Q: Which surface of the target does the binder cover?

A: A mostly helical face of small ribosomal subunit protein uS15c from Welwitschia mirabilis, where lysines and arginines surround hydrophobic patches. All complexes here are computed models, and all outcomes are predictions rather than measurements.

Q: The target sequence is: MTNMTNQISNNTGSVQSQVRFLTDRIQKLSRHLGTHKKDFSCQRSIRKLLIKRKRLLLYLYKKDKTGYNQVKS

The starting minibinder is: QLSGEDLAANLIEQTIEELLNDDDEDPDDDEEFVKPEFSSEKDKRLYKVLLKRLDKRAAKIKSPKERDKYLKKARIMLADNSDLLEAIVKAANQ

The predicted pose of the binder on its target:
Amino acid sequence: MTNMTNQISNNTGSVQSQVRFLTDRIQKLSRHLGTHKKDFSCQRSIRKLLIKRKRLLLYLYKKDKTGYNQVKS
Amino acid sequence: QLSGEDLAANLIEQTIEELLNDDDEDPDDDEEFVKPEFSSEKDKRLYKVLLKRLDKRAAKIKSPKERDKYLKKARIMLADNSDLLEAIVKAANQ
Repeated sequence: MTNMTNQISNNTGSVQSQVRFLTDRIQKLSRHLGTHKKDFSCQRSIRKLLIKRKRLLLYLYKKDKTGYNQVKS
Repeated sequence: QLSGEDLAANLIEQTIEELLNDDDEDPDDDEEFVKPEFSSEKDKRLYKVLLKRLDKRAAKIKSPKERDKYLKKARIMLADNSDLLEAIVKAANQ
């Protein structure tokens, strides 16, 4: 019944963990983009991840500045 | 053909356009509390370089109010993601 909750909450269910996960994915895609600069699908994926990360960072800044500073490090 | 800074600016510009079309989920009042903090001199320099490029693109926006809103979001996006944008720029400049 609640399959979405299982897949959305990766580990701790914390916003910090989601930001770190997105950060890692963006960094991996950026390394790929370095050798494939015209991979527009990769560019689009990075843009989507940046939007998700921005939303979560705003949430952390308002609710948990310590967590915000840790993931920005 | 594209420099790393141009690629990063393109990604950020299109991301800002997507955010502006998303029914203002980010109230302007909350964005005033997100000031740029840079962990390195490289991040600070990159922020300035990319902001300058986005300012040139914002000049194409005819409405002064929409242009100011665009630039406000650009400053926040660049500050929040300066570490990741450096990774994108470095990867693209290889």

How do they meet?

A: Through the binder's first and third helices and a loop. Each variant builds on the template, the best design so far.

Q: Loop residue V34 touches target Y61, while binder L54 and V89 lack steady contacts. Is V34F with L54I and V89L a downgrade?

A: Yes, a predicted downgrade. No reliable binding arrangement emerges, so contacts cannot identify the responsible replacement.

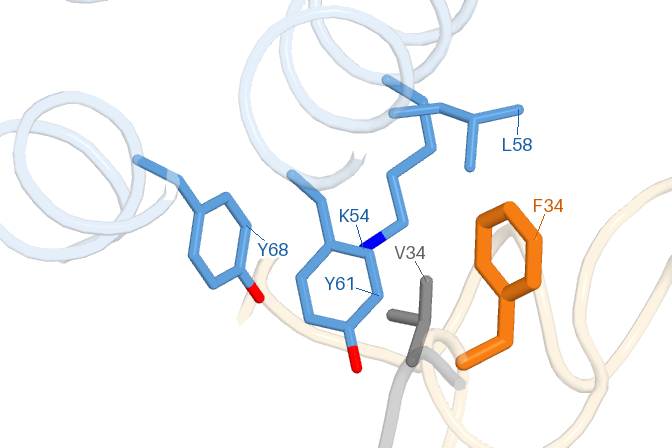
V34F near target K54, L58, Y61 and Y68, with the old side chain gray, the new orange and target residues blue. Throughout, dashed lines are the polar contacts of just the one model drawn; some don't hold up in repeat predictions, and the text doesn't count them.

Q: First-helix L11 rests against target Q43, and binder N93 grazes target K37. Do L11Q and N93S weaken or strengthen association?

A: They are predicted to weaken it, leaving the binder's placement uncertain. Losing leucine's hydrophobic surface may matter.

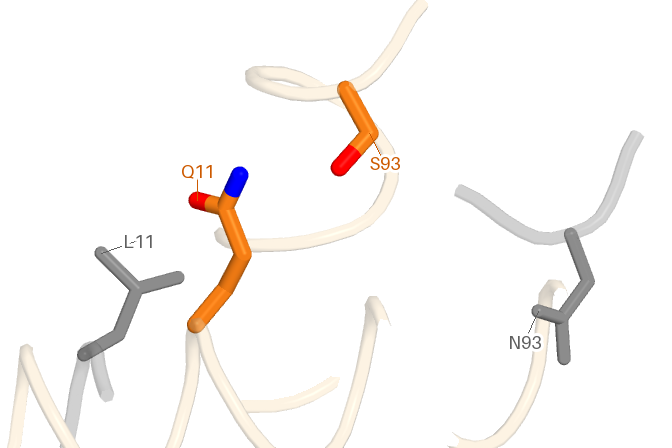
L11Q and N93S, with the old binder overlaid on the new pose and no target residue close enough to draw.

Q: Binder L7, Q14 and V34 meet target L33, R47 and Y61 respectively, and I76 brushes target K54. Where would binding move with L7W, Q14Y, V34W and I76D?

A: Probably nowhere, so the template stays. The aromatics keep those partners and add target Q43 and L58, but binder D22 loses its salt bridge to target R55. Gains and losses may cancel.

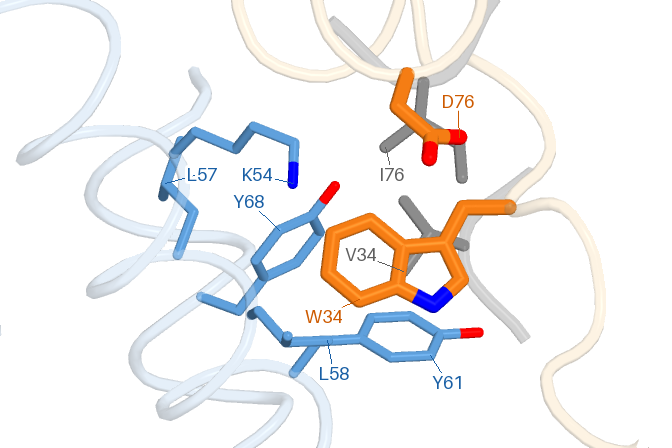
V34W and I76D near target K54, L58 and Y61.

Q: Binder L11 touches target Q43, T15 touches target I51, and loop residue D26 has no steady partner. Do L11Y, T15E and D26W hurt or help?

A: They hurt predicted binding badly, and no dependable pose remains. Added bulk and charge may disrupt the first helix's fit.

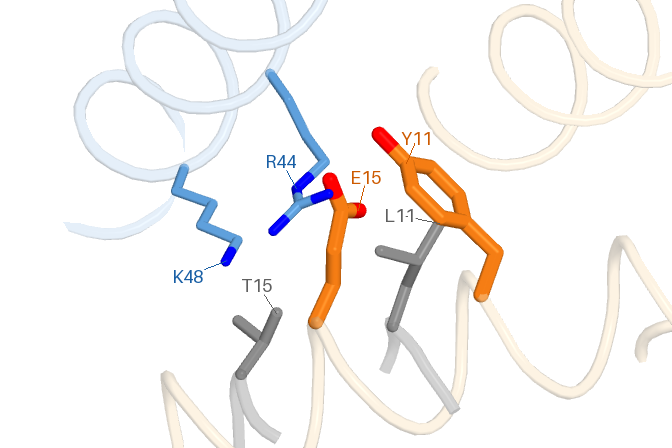
T15E and L11Y near target R44 and K48, with the old binder overlaid on the new pose.

Q: Loop residue D30 pairs with target K62. In the third helix, A87 grazes target S30 and A92's backbone bonds to target K37. Are D30Q, A87D and A92E a downgrade?

A: No, essentially a lateral move in the prediction. D87 hydrogen-bonds to target Q27, and binder E31 takes over the salt bridge, probably compensating for D30.

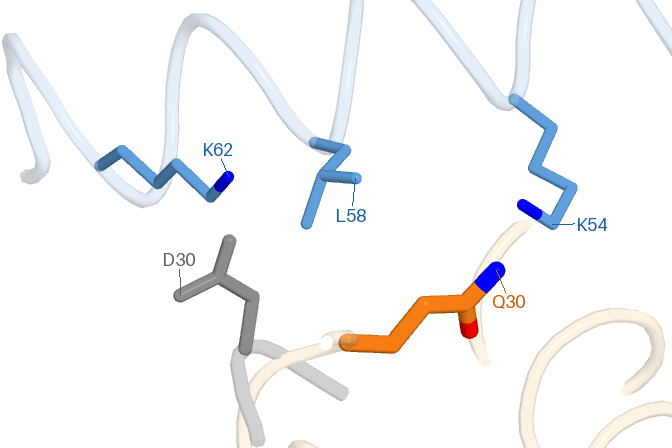
D30Q near target K54, L58 and K62.

Q: Binder E18 contacts target R47 and I51, V34 meets target Y61, and third-helix L84 nestles among target T23, I26, Q27 and R53. Do E18D, V34I and L84S weaken or strengthen association?

A: They slightly weaken it in the model. D18 keeps the salt bridge to target R47 but loses I51, and binder S84 makes little contact. Lost packing may outweigh I34's added reach to target Y68.

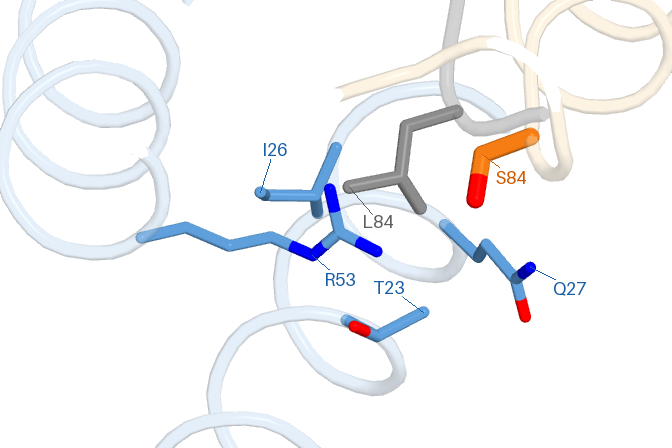
L84S near target T23, I26, Q27 and R53.

Q: Binder T15 and L19 share target I51, and L19 also meets target K54. In the loop, V34 touches target Y61 and S39 lacks a partner. Which way would T15Y, L19E, V34L and S39H move binding?

A: Downward, most likely. The pose shifts, Y15 spreads across target R47, I51 and K54, and binder E19 pairs with target R55 in place of D22. That may sacrifice hydrophobic cover merely to exchange salt bridges.

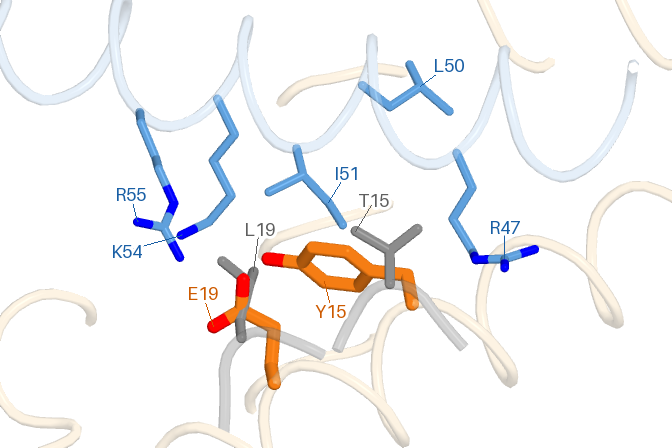
T15Y and L19E near target R47, I51, K54 and R55.

Q: Third-helix N81 hydrogen-bonds to target R53, part of the patch under binder L84. Do N81Q and L84W hurt or help?

A: They are expected to hurt. Q81 has no steady contact, and W84 moves onto target L50 and K54 as the pose shifts. Tryptophan may be too large for the original site.

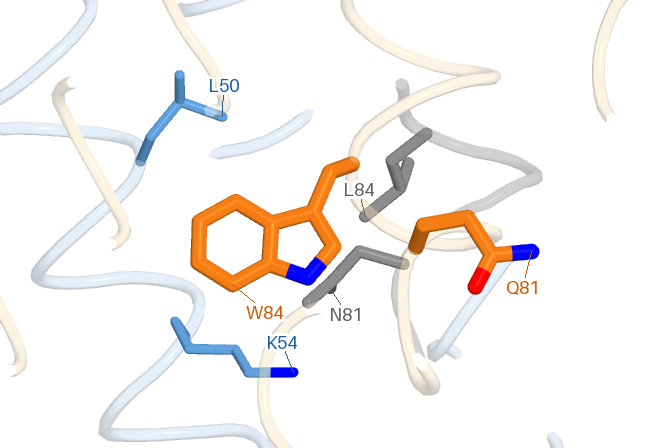
L84W and N81Q near target L50 and K54, with the old binder overlaid on the new pose.

Q: Second-helix A59 lacks steady contacts, A79's backbone bonds to target K72, and N81 bonds to target R53. Are A59E, A79K and N81L a downgrade?

A: No, a predicted upgrade, and this becomes the template. Binder L81 and T15 settle against target L50, while E59 and K79 contribute little contact. Better hydrophobic packing is a plausible reason, though no replacement is isolated.

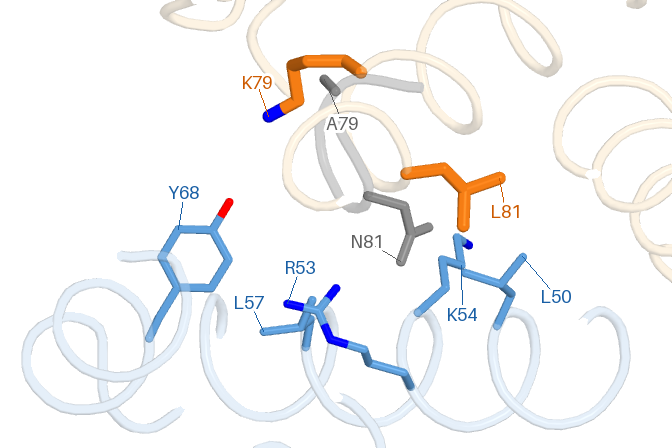
N81L and A79K near target L50, R53 and K54.

Q: Binder L7 touches target L33, L19 meets target I51 and K54, and L81 covers target L50. Binder D80 only skims target R53, K54 and K72. Do L7Y, L19W, D80Y and L81Y weaken or strengthen association?

A: They greatly weaken modelled association. Y80 gains packing, but the pose shifts and binder L11 loses target Q43 and I46. The combined bulk may unseat the first helix.

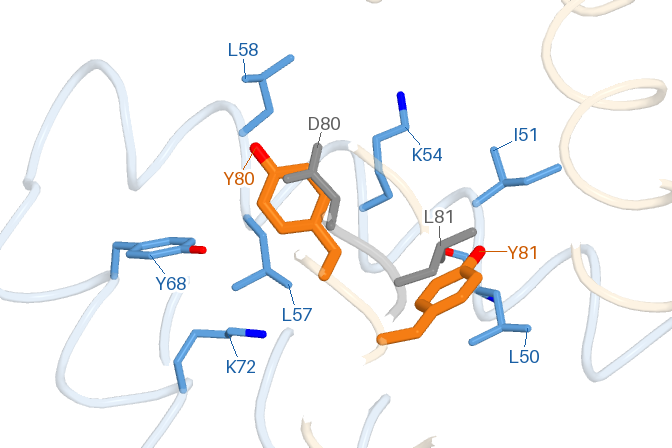
D80Y and L81Y near target L50, K54, L57 and Y68.

Q: Binder L11 lies against target Q43 and I46, and third-helix I88 against target I26. Where would L11W and I88Q take binding?

A: Sharply downward, most likely. The binder adopts a different pose, with W11 on target I8, S14 and Q18, and binder Q88 bonded to target S17. The original fit may need these aliphatic side chains.

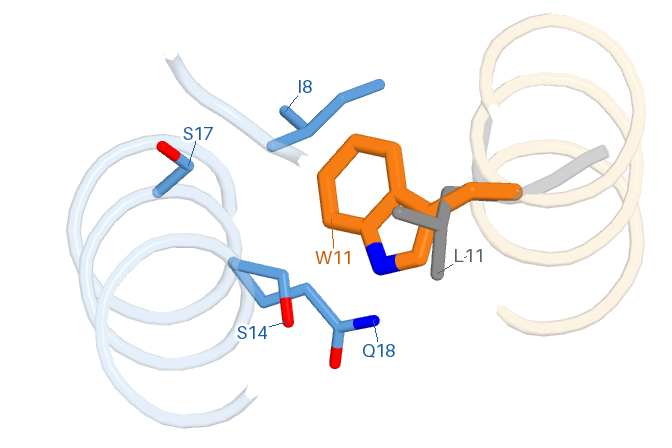
L11W near target I8, S14, S17 and Q18, with the old binder overlaid on the new pose.

Q: Binder T15 touches target L50 and I51, and D83 pairs with target R53 and K72. Binder G4 and E31 lack steady partners. Do G4E, T15G, E31D and D83S hurt or help?

A: They hurt severely in the prediction, which finds no convincing arrangement. Glycine may both remove packing and destabilize the first helix.

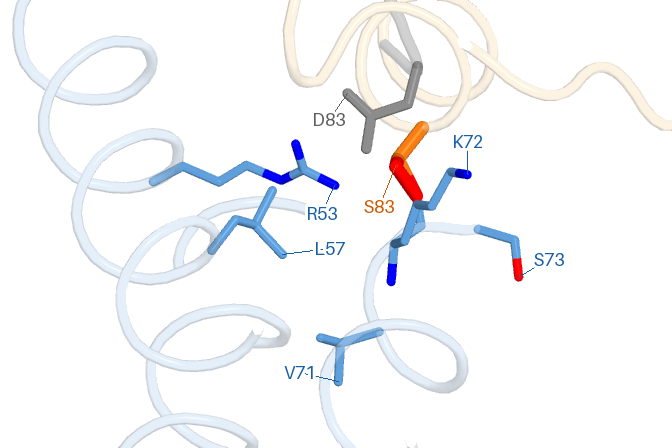
D83S near target R53, L57 and K72.

Q: First-helix Q14 hydrogen-bonds to target R47, while third-helix D80 grazes target R53, K54 and K72. Are Q14K and D80Q a downgrade?

A: No, a large predicted upgrade, and both enter the template. K14 lies against target R47, Q80 hydrogen-bonds to target K54, and binder F33 engages target L58, Y61 and Y68. That loop packing may explain the gain, which simple charge matching would not suggest.

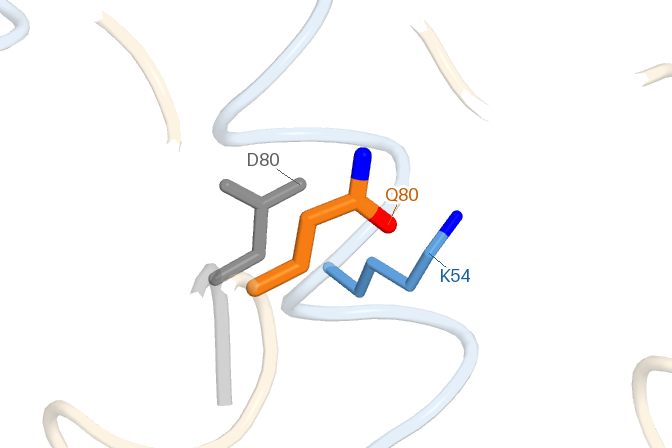
D80Q beside target K54.

Q: Binder D30 now contacts target Y61, and L81 touches target L50 and K54. Binder D83 pairs with target R53, and L84 meets target I26 and R53. Do D30Y, L81N, D83P and L84A weaken or strengthen association?

A: They strengthen predicted association and are kept. In a shifted pose, the restored N81 touches target L50 and bonds to R53, while binder P83 makes a backbone hydrogen bond to target Q27. Y30 and A84 contribute little contact, so repositioning, which pairs binder D24 with target K54, may be the benefit.

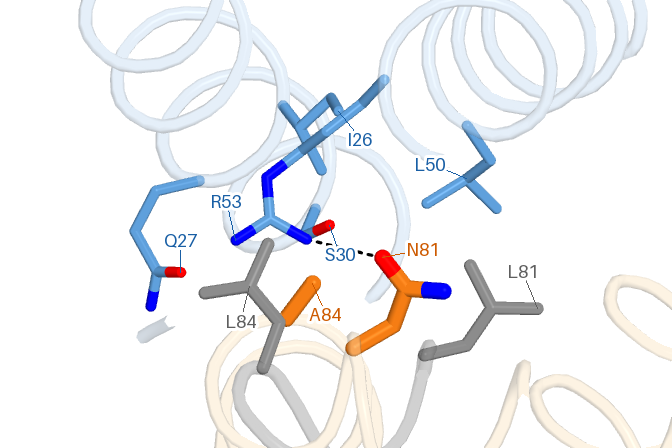
L84A and L81N near target I26, Q27, L50 and R53, with the old binder overlaid on the new pose.

Q: Which design is best overall?

A: That one, predicted to bind far better than the start. It carries Q14K, D30Y, A59E, A79K, D80Q, D83P and L84A: QLSGEDLAANLIEKTIEELLNDDDEDPDDYEEFVKPEFSSEKDKRLYKVLLKRLDKRAEKIKSPKERDKYLKKARIMLKQNSPALEAIVKAANQ

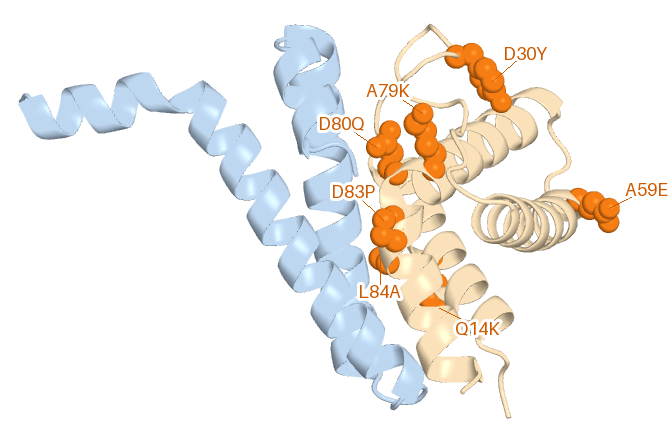
The final complex, with the target pale blue, the binder pale orange and side chains differing from the start as orange spheres.

Q: What does this target want from a binder?

A: The predictions favor modest, uncharged side chains at binder L11, T15 and L19, covering target I46, L50 and I51. Acidic binder residues E18, D22 and D24 complement target R47, K54 and R55, while the binder's aromatic F33 covers target L58, Y61 and Y68. In the third helix, Q80 and N81 supply hydrogen bonds, although leucine also suits position 81 and a small residue can serve at 84.

The predictions disfavor polar or aromatic replacements at 11, glycine, charge or bulk at 15, and large aromatics around 80 to 84. Every variant combines replacements, so these preferences remain inferences.